# Side-chain changes in a nanobody against a MarR-type protein

Target, an HTH MarR-type domain-containing protein from Actinomycetes: MAVPTVRDVDPLALERQVCFALVTTNRAVLAVYRPLLEPLGLTHPQYLVMLALWDHRKAADADQFPLSVKQIATALQIDSATLSPMLKRLEAQGLITRAKNPADERTTDVMLTQRGIALRERALEIPPAVVERLGVELAELENLHRVLNRINAAAVTAGALQS

Starting nanobody: QVQLQESGGGLVQPGGSLRLSCTASESISIINYMGWYRQISGKERELVARIRSEDSRTDYSDSVKGRFTITRDNTKNTVYLQMNSLKRGDTAVYYCNARVIELLKFTNIWGQGTQVTVSS

Residues are numbered sequentially along each chain, without an antibody numbering scheme. In the starting design, the binder's CDR3 lay against target helices bearing A52, H56, A75 and L76. CDR2 covered the target loop around F65 and reached toward target N101 and D109, while CDR1 touched target F65, Q71 and T74.

All structures and binding outcomes here were computed, and none was measured. Each round was compared with the baseline, the best design up to that point.

## Round 1: N108D

With N108D in CDR3, predicted binding was preserved. Neither asparagine nor aspartate made steady contact with the target, which probably explains why the added charge mattered little. The starting design remained the baseline.

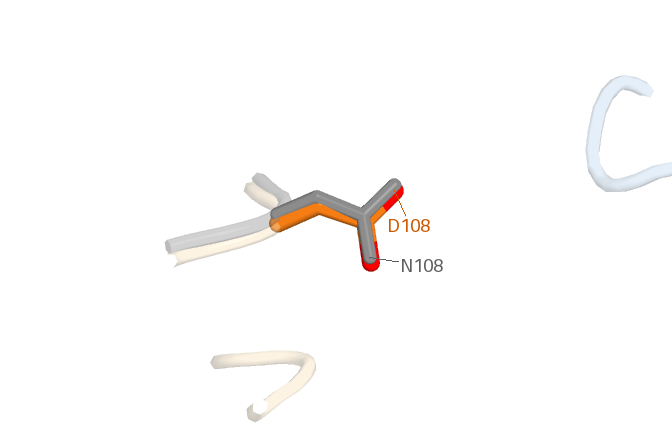
N108D, with the old side chain gray and the new one orange; target residues are blue in these close-ups, but none is near enough here. Here and below, any dashes link polar atoms that lie close in one sampled model; a bond that most other predictions lack is treated as absent in the text.

## Round 2: R57S

As for R57S in CDR2, the binder was predicted to hold the target more loosely. Arginine had rested on target F65 and formed a salt bridge with target D109. Serine is too short to replace either contact, although the variant had no reliable pose in which to check this.

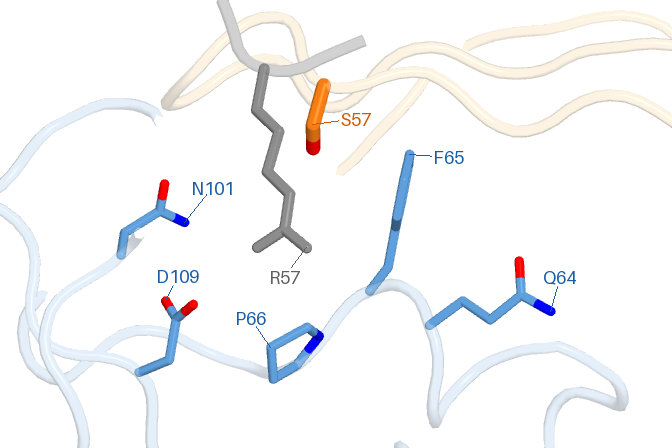
R57S beside target F65, P66 and D109.

## Round 3: L104I

The L104I variant was predicted to bind worse. This CDR3 leucine had packed against target A52 and L76, with its backbone hydrogen-bonded to that of target A75. Isoleucine is equally large but branches at the β-carbon, nearer the backbone, so shape may have mattered. Its placement was uncertain.

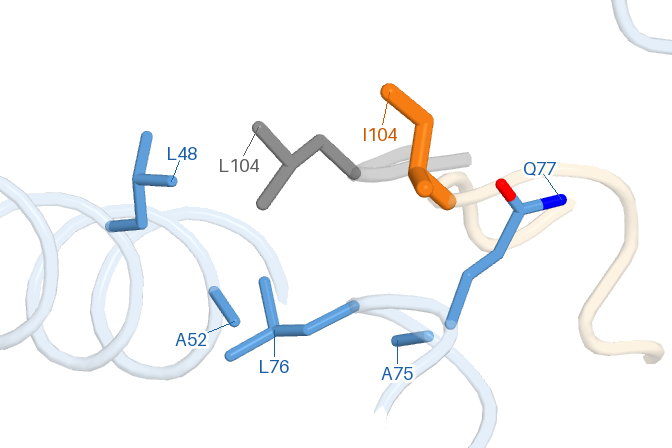
L104I among target L48, A52, A75 and L76.

## Round 4: L104T

The L104T variant showed poorer predicted binding. Threonine is shorter than leucine, β-branched and polar, plausibly a poor match for target A52 and L76. No dependable model of the complex emerged.

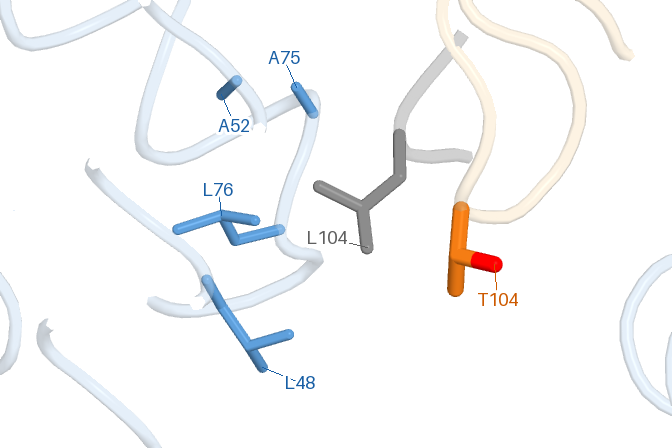
L104T with target L48, A52, A75 and L76.

## Round 5: I28K

With I28K in CDR1, modelled binding was maintained. Isoleucine had only grazed target A153 and T157. Lysine hydrogen-bonded to T157, while binder I30 lost its packing on target T74. The exchange brought no clear benefit and was not kept.

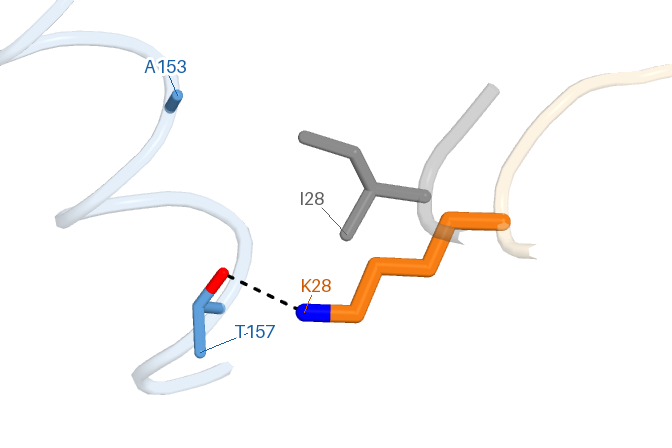
I28K near target A153 and T157.

## Round 6: L104V

Turning to L104V, the expected grip on the target was looser, and the pose was again unreliable. Valine is nonpolar, so threonine's hydroxyl could hardly be the whole problem in round 4. The replacements so far shared β-branching, suggesting that leucine's shape suited target A52 and L76.

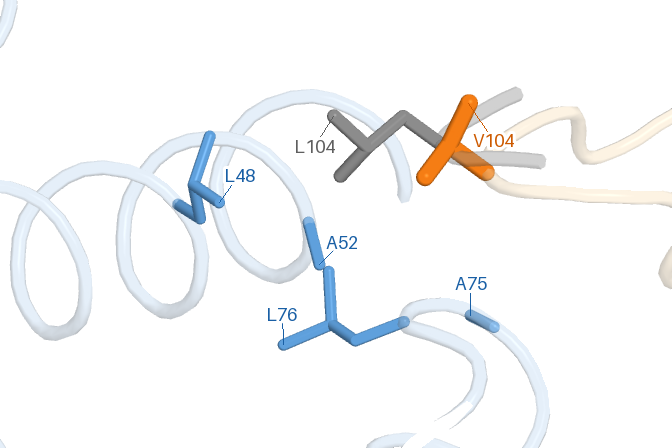
L104V facing target L48, A52, A75 and L76.

## Round 7: R57K

Here the R57K variant bound worse in the prediction and could not be placed with confidence. Lysine kept the charge that had paired with target D109, but lacks arginine's broad, flat end group, which may have helped cover target F65. Positive charge alone was apparently insufficient.

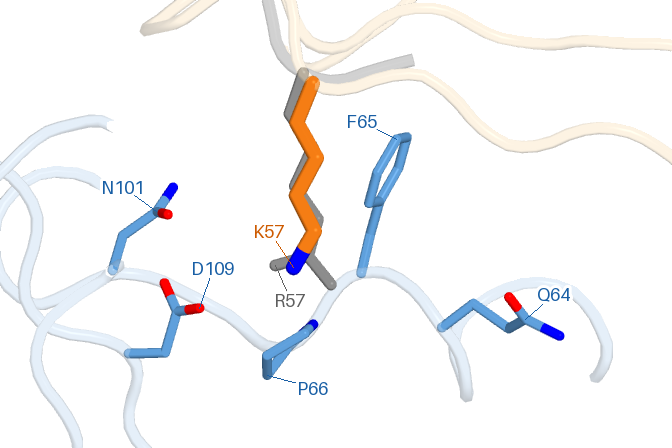
R57K alongside target F65, P66 and D109.

## Round 8: Y33N

The Y33N variant showed essentially unchanged predicted binding. Like tyrosine, asparagine at this CDR1 position packed on target F65, so a ring seemed unnecessary. Elsewhere, binder D59 reached target Q64 and binder L104 lost contact with target L76. The baseline stayed as it was.

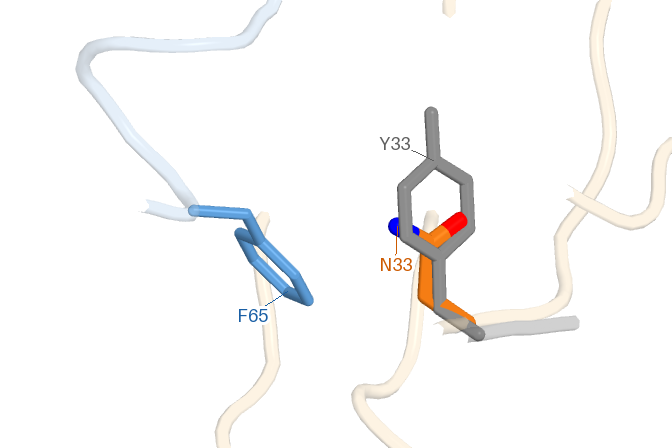
Y33N next to target F65.

## Round 9: Y33M

With Y33M, predicted binding was diminished, and no trustworthy pose was found. Methionine might seem a natural partner for target F65, yet it fared worse than polar asparagine had. The contacts did not explain this.

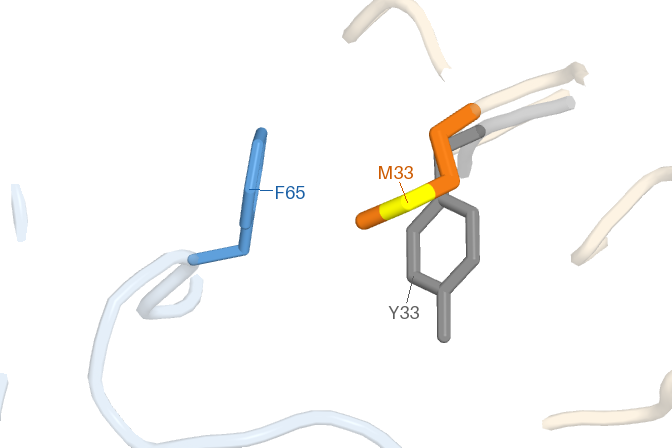
Y33M beside target F65.

## Round 10: R57Y

As for R57Y, it was predicted to bind about as tightly as the baseline and was not adopted. Tyrosine gave up the salt bridge to target D109 but packed on target F65 and A103. Among other shifts, binder R50 traded its salt bridge with target D61 for a hydrogen bond to that residue's backbone. Packing at position 57 could apparently stand in for charge.

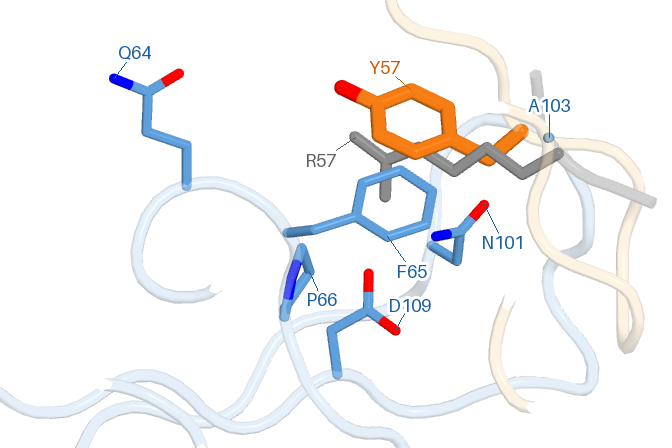
R57Y with target F65, P66, A103 and D109.

## Round 11: F106M

The F106M variant was predicted to bind far worse. The CDR3 phenylalanine had lain against target D55, H56 and L67. Flexible methionine probably could not reproduce that rigid, flat surface, though the variant's own pose was too uncertain to tell.

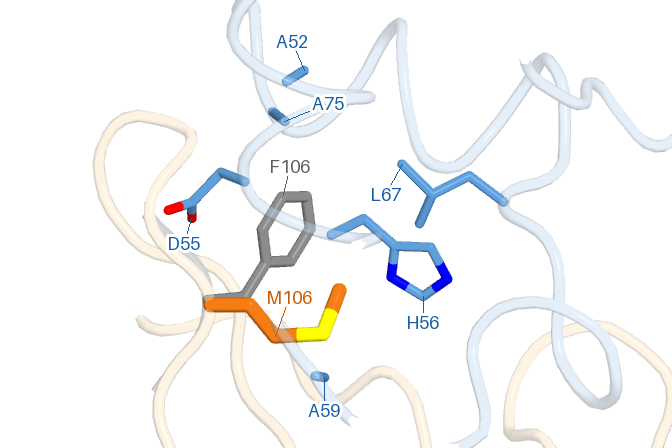
F106M laid onto the earlier design's pose, near target D55, H56 and L67.

## Round 12: I30V

The I30V variant showed better predicted binding and became the baseline. Valine, one carbon smaller, retained this CDR1 position's packing on target T74, and binder R50 gained a hydrogen bond to the backbone of target D61. The smaller residue may have let the binder settle differently, but the local contact gave no clear explanation.

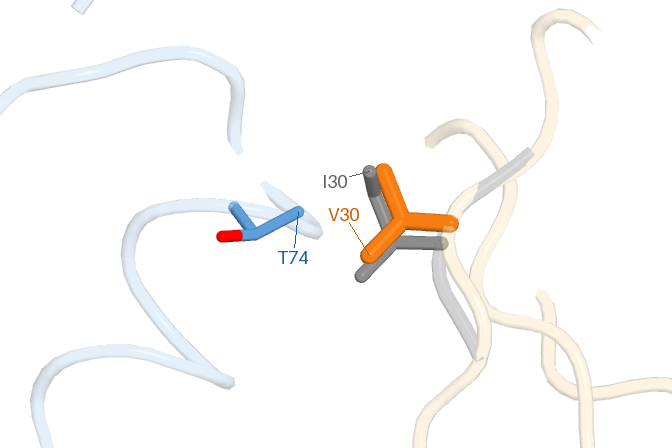
I30V against target T74.

## Round 13: N32A

With N32A in CDR1, predicted binding was enhanced, and the change joined I30V in the baseline. Asparagine had hydrogen-bonded to target Q71, and alanine did so through its backbone, suggesting that the amide side chain was dispensable. Binder R57 gained packing on target P66, while binder R50 lost its packing and salt bridge with target D61.

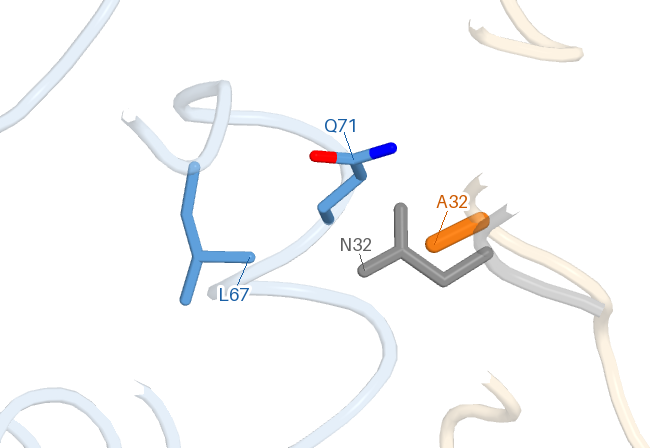
N32A near target L67 and Q71.

## Round 14: L104I

On the updated baseline, L104I again gave looser predicted binding. Leucine now packed on target L51 and A52. Isoleucine kept the backbone bond to target A75 and touched target L48, L51 and L76, but missed A52. Fit within this hydrophobic patch seemed to matter more than simply touching it.

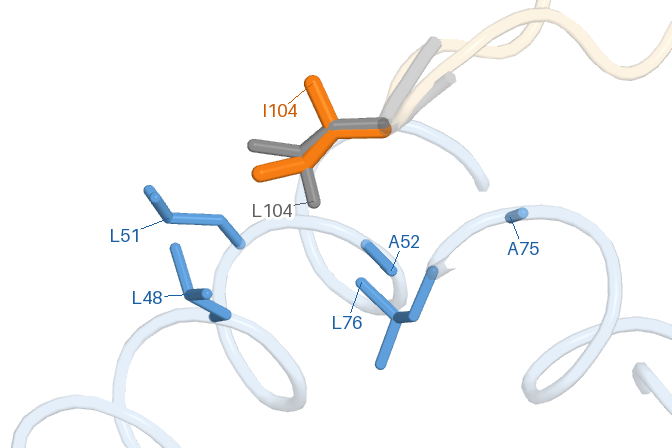
L104I among target L48, L51, A52, A75 and L76.

## Round 15: I101L

Here the I101L variant was expected to bind worse. The CDR3 isoleucine had packed on target Q71, T74 and A75, and leucine lost Q71. Binder L104 also left target A52, and binder F106 lost its backbone hydrogen bond to target D55. Moving the branch point may have unsettled the whole loop.

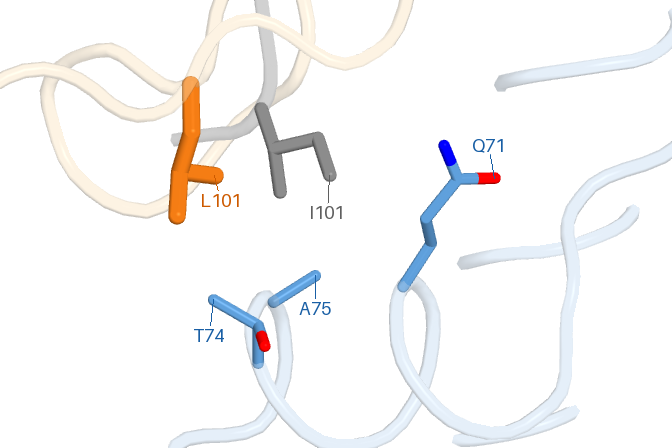
I101L against target Q71, T74 and A75.

## Round 16: R57L

The R57L variant showed stronger predicted binding and was carried forward. Arginine had packed on target P66 and paired with target D109, whereas leucine lost the salt bridge and covered both F65 and P66. Together with the serine, lysine and tyrosine results, this suggested that a broad packing surface mattered more than charge, although those were tried on an earlier baseline.

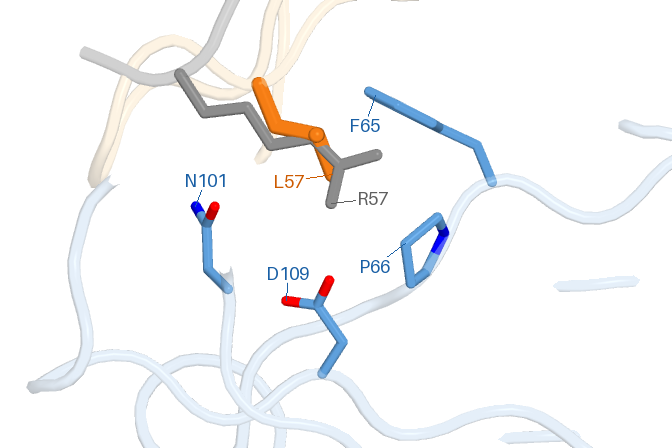
R57L beside target F65, P66 and D109.

## Round 17: L104E

With L104E, predicted binding was greatly diminished. Glutamate kept the backbone bond to target A75 and hydrogen-bonded to target H145 and N149, but abandoned leucine's packing on target L48, L51, A52 and L76. Binder Y33 also lost contact with target H56. The new polar bonds apparently could not repay the loss of hydrophobic packing.

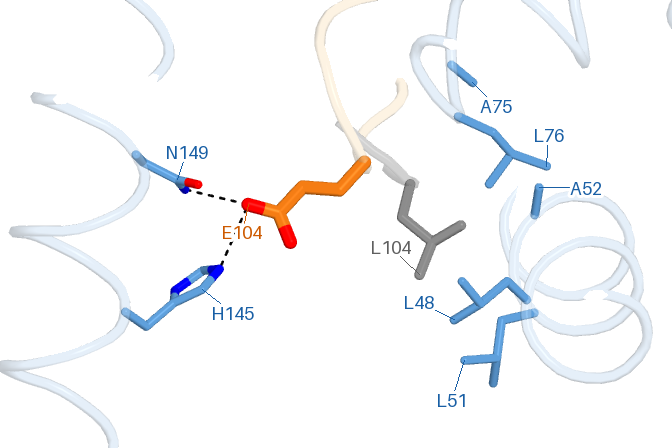
L104E with target L48, L51, A52, L76, H145 and N149.

## Round 18: D55Y

As for D55Y in CDR2, binding was predicted to be much looser. The binder's aspartate had hydrogen-bonded to target N101 and packed on target T107, despite lying near the like charge of target D109. Tyrosine removed that charge but may have been too bulky to keep the bond. Without a credible pose, this remained conjecture.

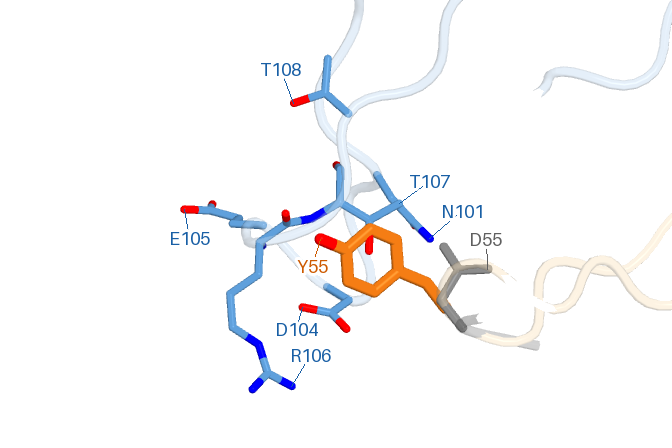
D55Y laid onto the earlier design's pose, near target N101, D104 and T107.

## What the target wants from a binder

The best design carried I30V, N32A and R57L. It was predicted to bind far better than the start, with a confidently modelled interface.

Final nanobody: QVQLQESGGGLVQPGGSLRLSCTASESISVIAYMGWYRQISGKERELVARIRSEDSLTDYSDSVKGRFTITRDNTKNTVYLQMNSLKRGDTAVYYCNARVIELLKFTNIWGQGTQVTVSS

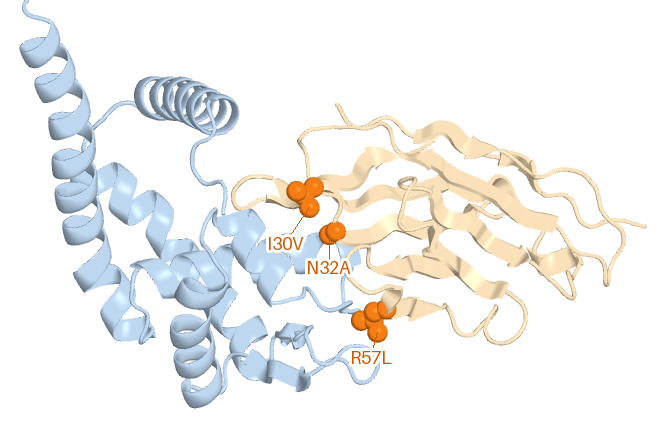
The final complex, with the target pale blue, the binder pale orange and the side chains that differ from the start as orange spheres.

In the binder's CDR3, the predictions favored precisely shaped hydrophobic residues. These were leucine at 104 against target L48, L51, A52 and L76, phenylalanine at 106 against target D55, H56 and L67, and isoleucine at 101 along target Q71, T74 and A75. They argued against β-branched or acidic residues at 104, methionine at 106 and even leucine at 101.

In CDR2, they favored leucine at 57 over target F65 and P66, disfavored serine and lysine there, and preferred aspartate to tyrosine at 55. Binder R52 kept its salt bridge to target D109, and binder E54 its hydrogen bond to target S68, but neither position was varied.

In CDR1, the predictions favored small side chains, with valine at 30 on target T74 and alanine at 32 beside target Q71. Position 33 accepted tyrosine or asparagine but not methionine. Adding charge at the binder's peripheral positions 28 and 108 made little predicted difference.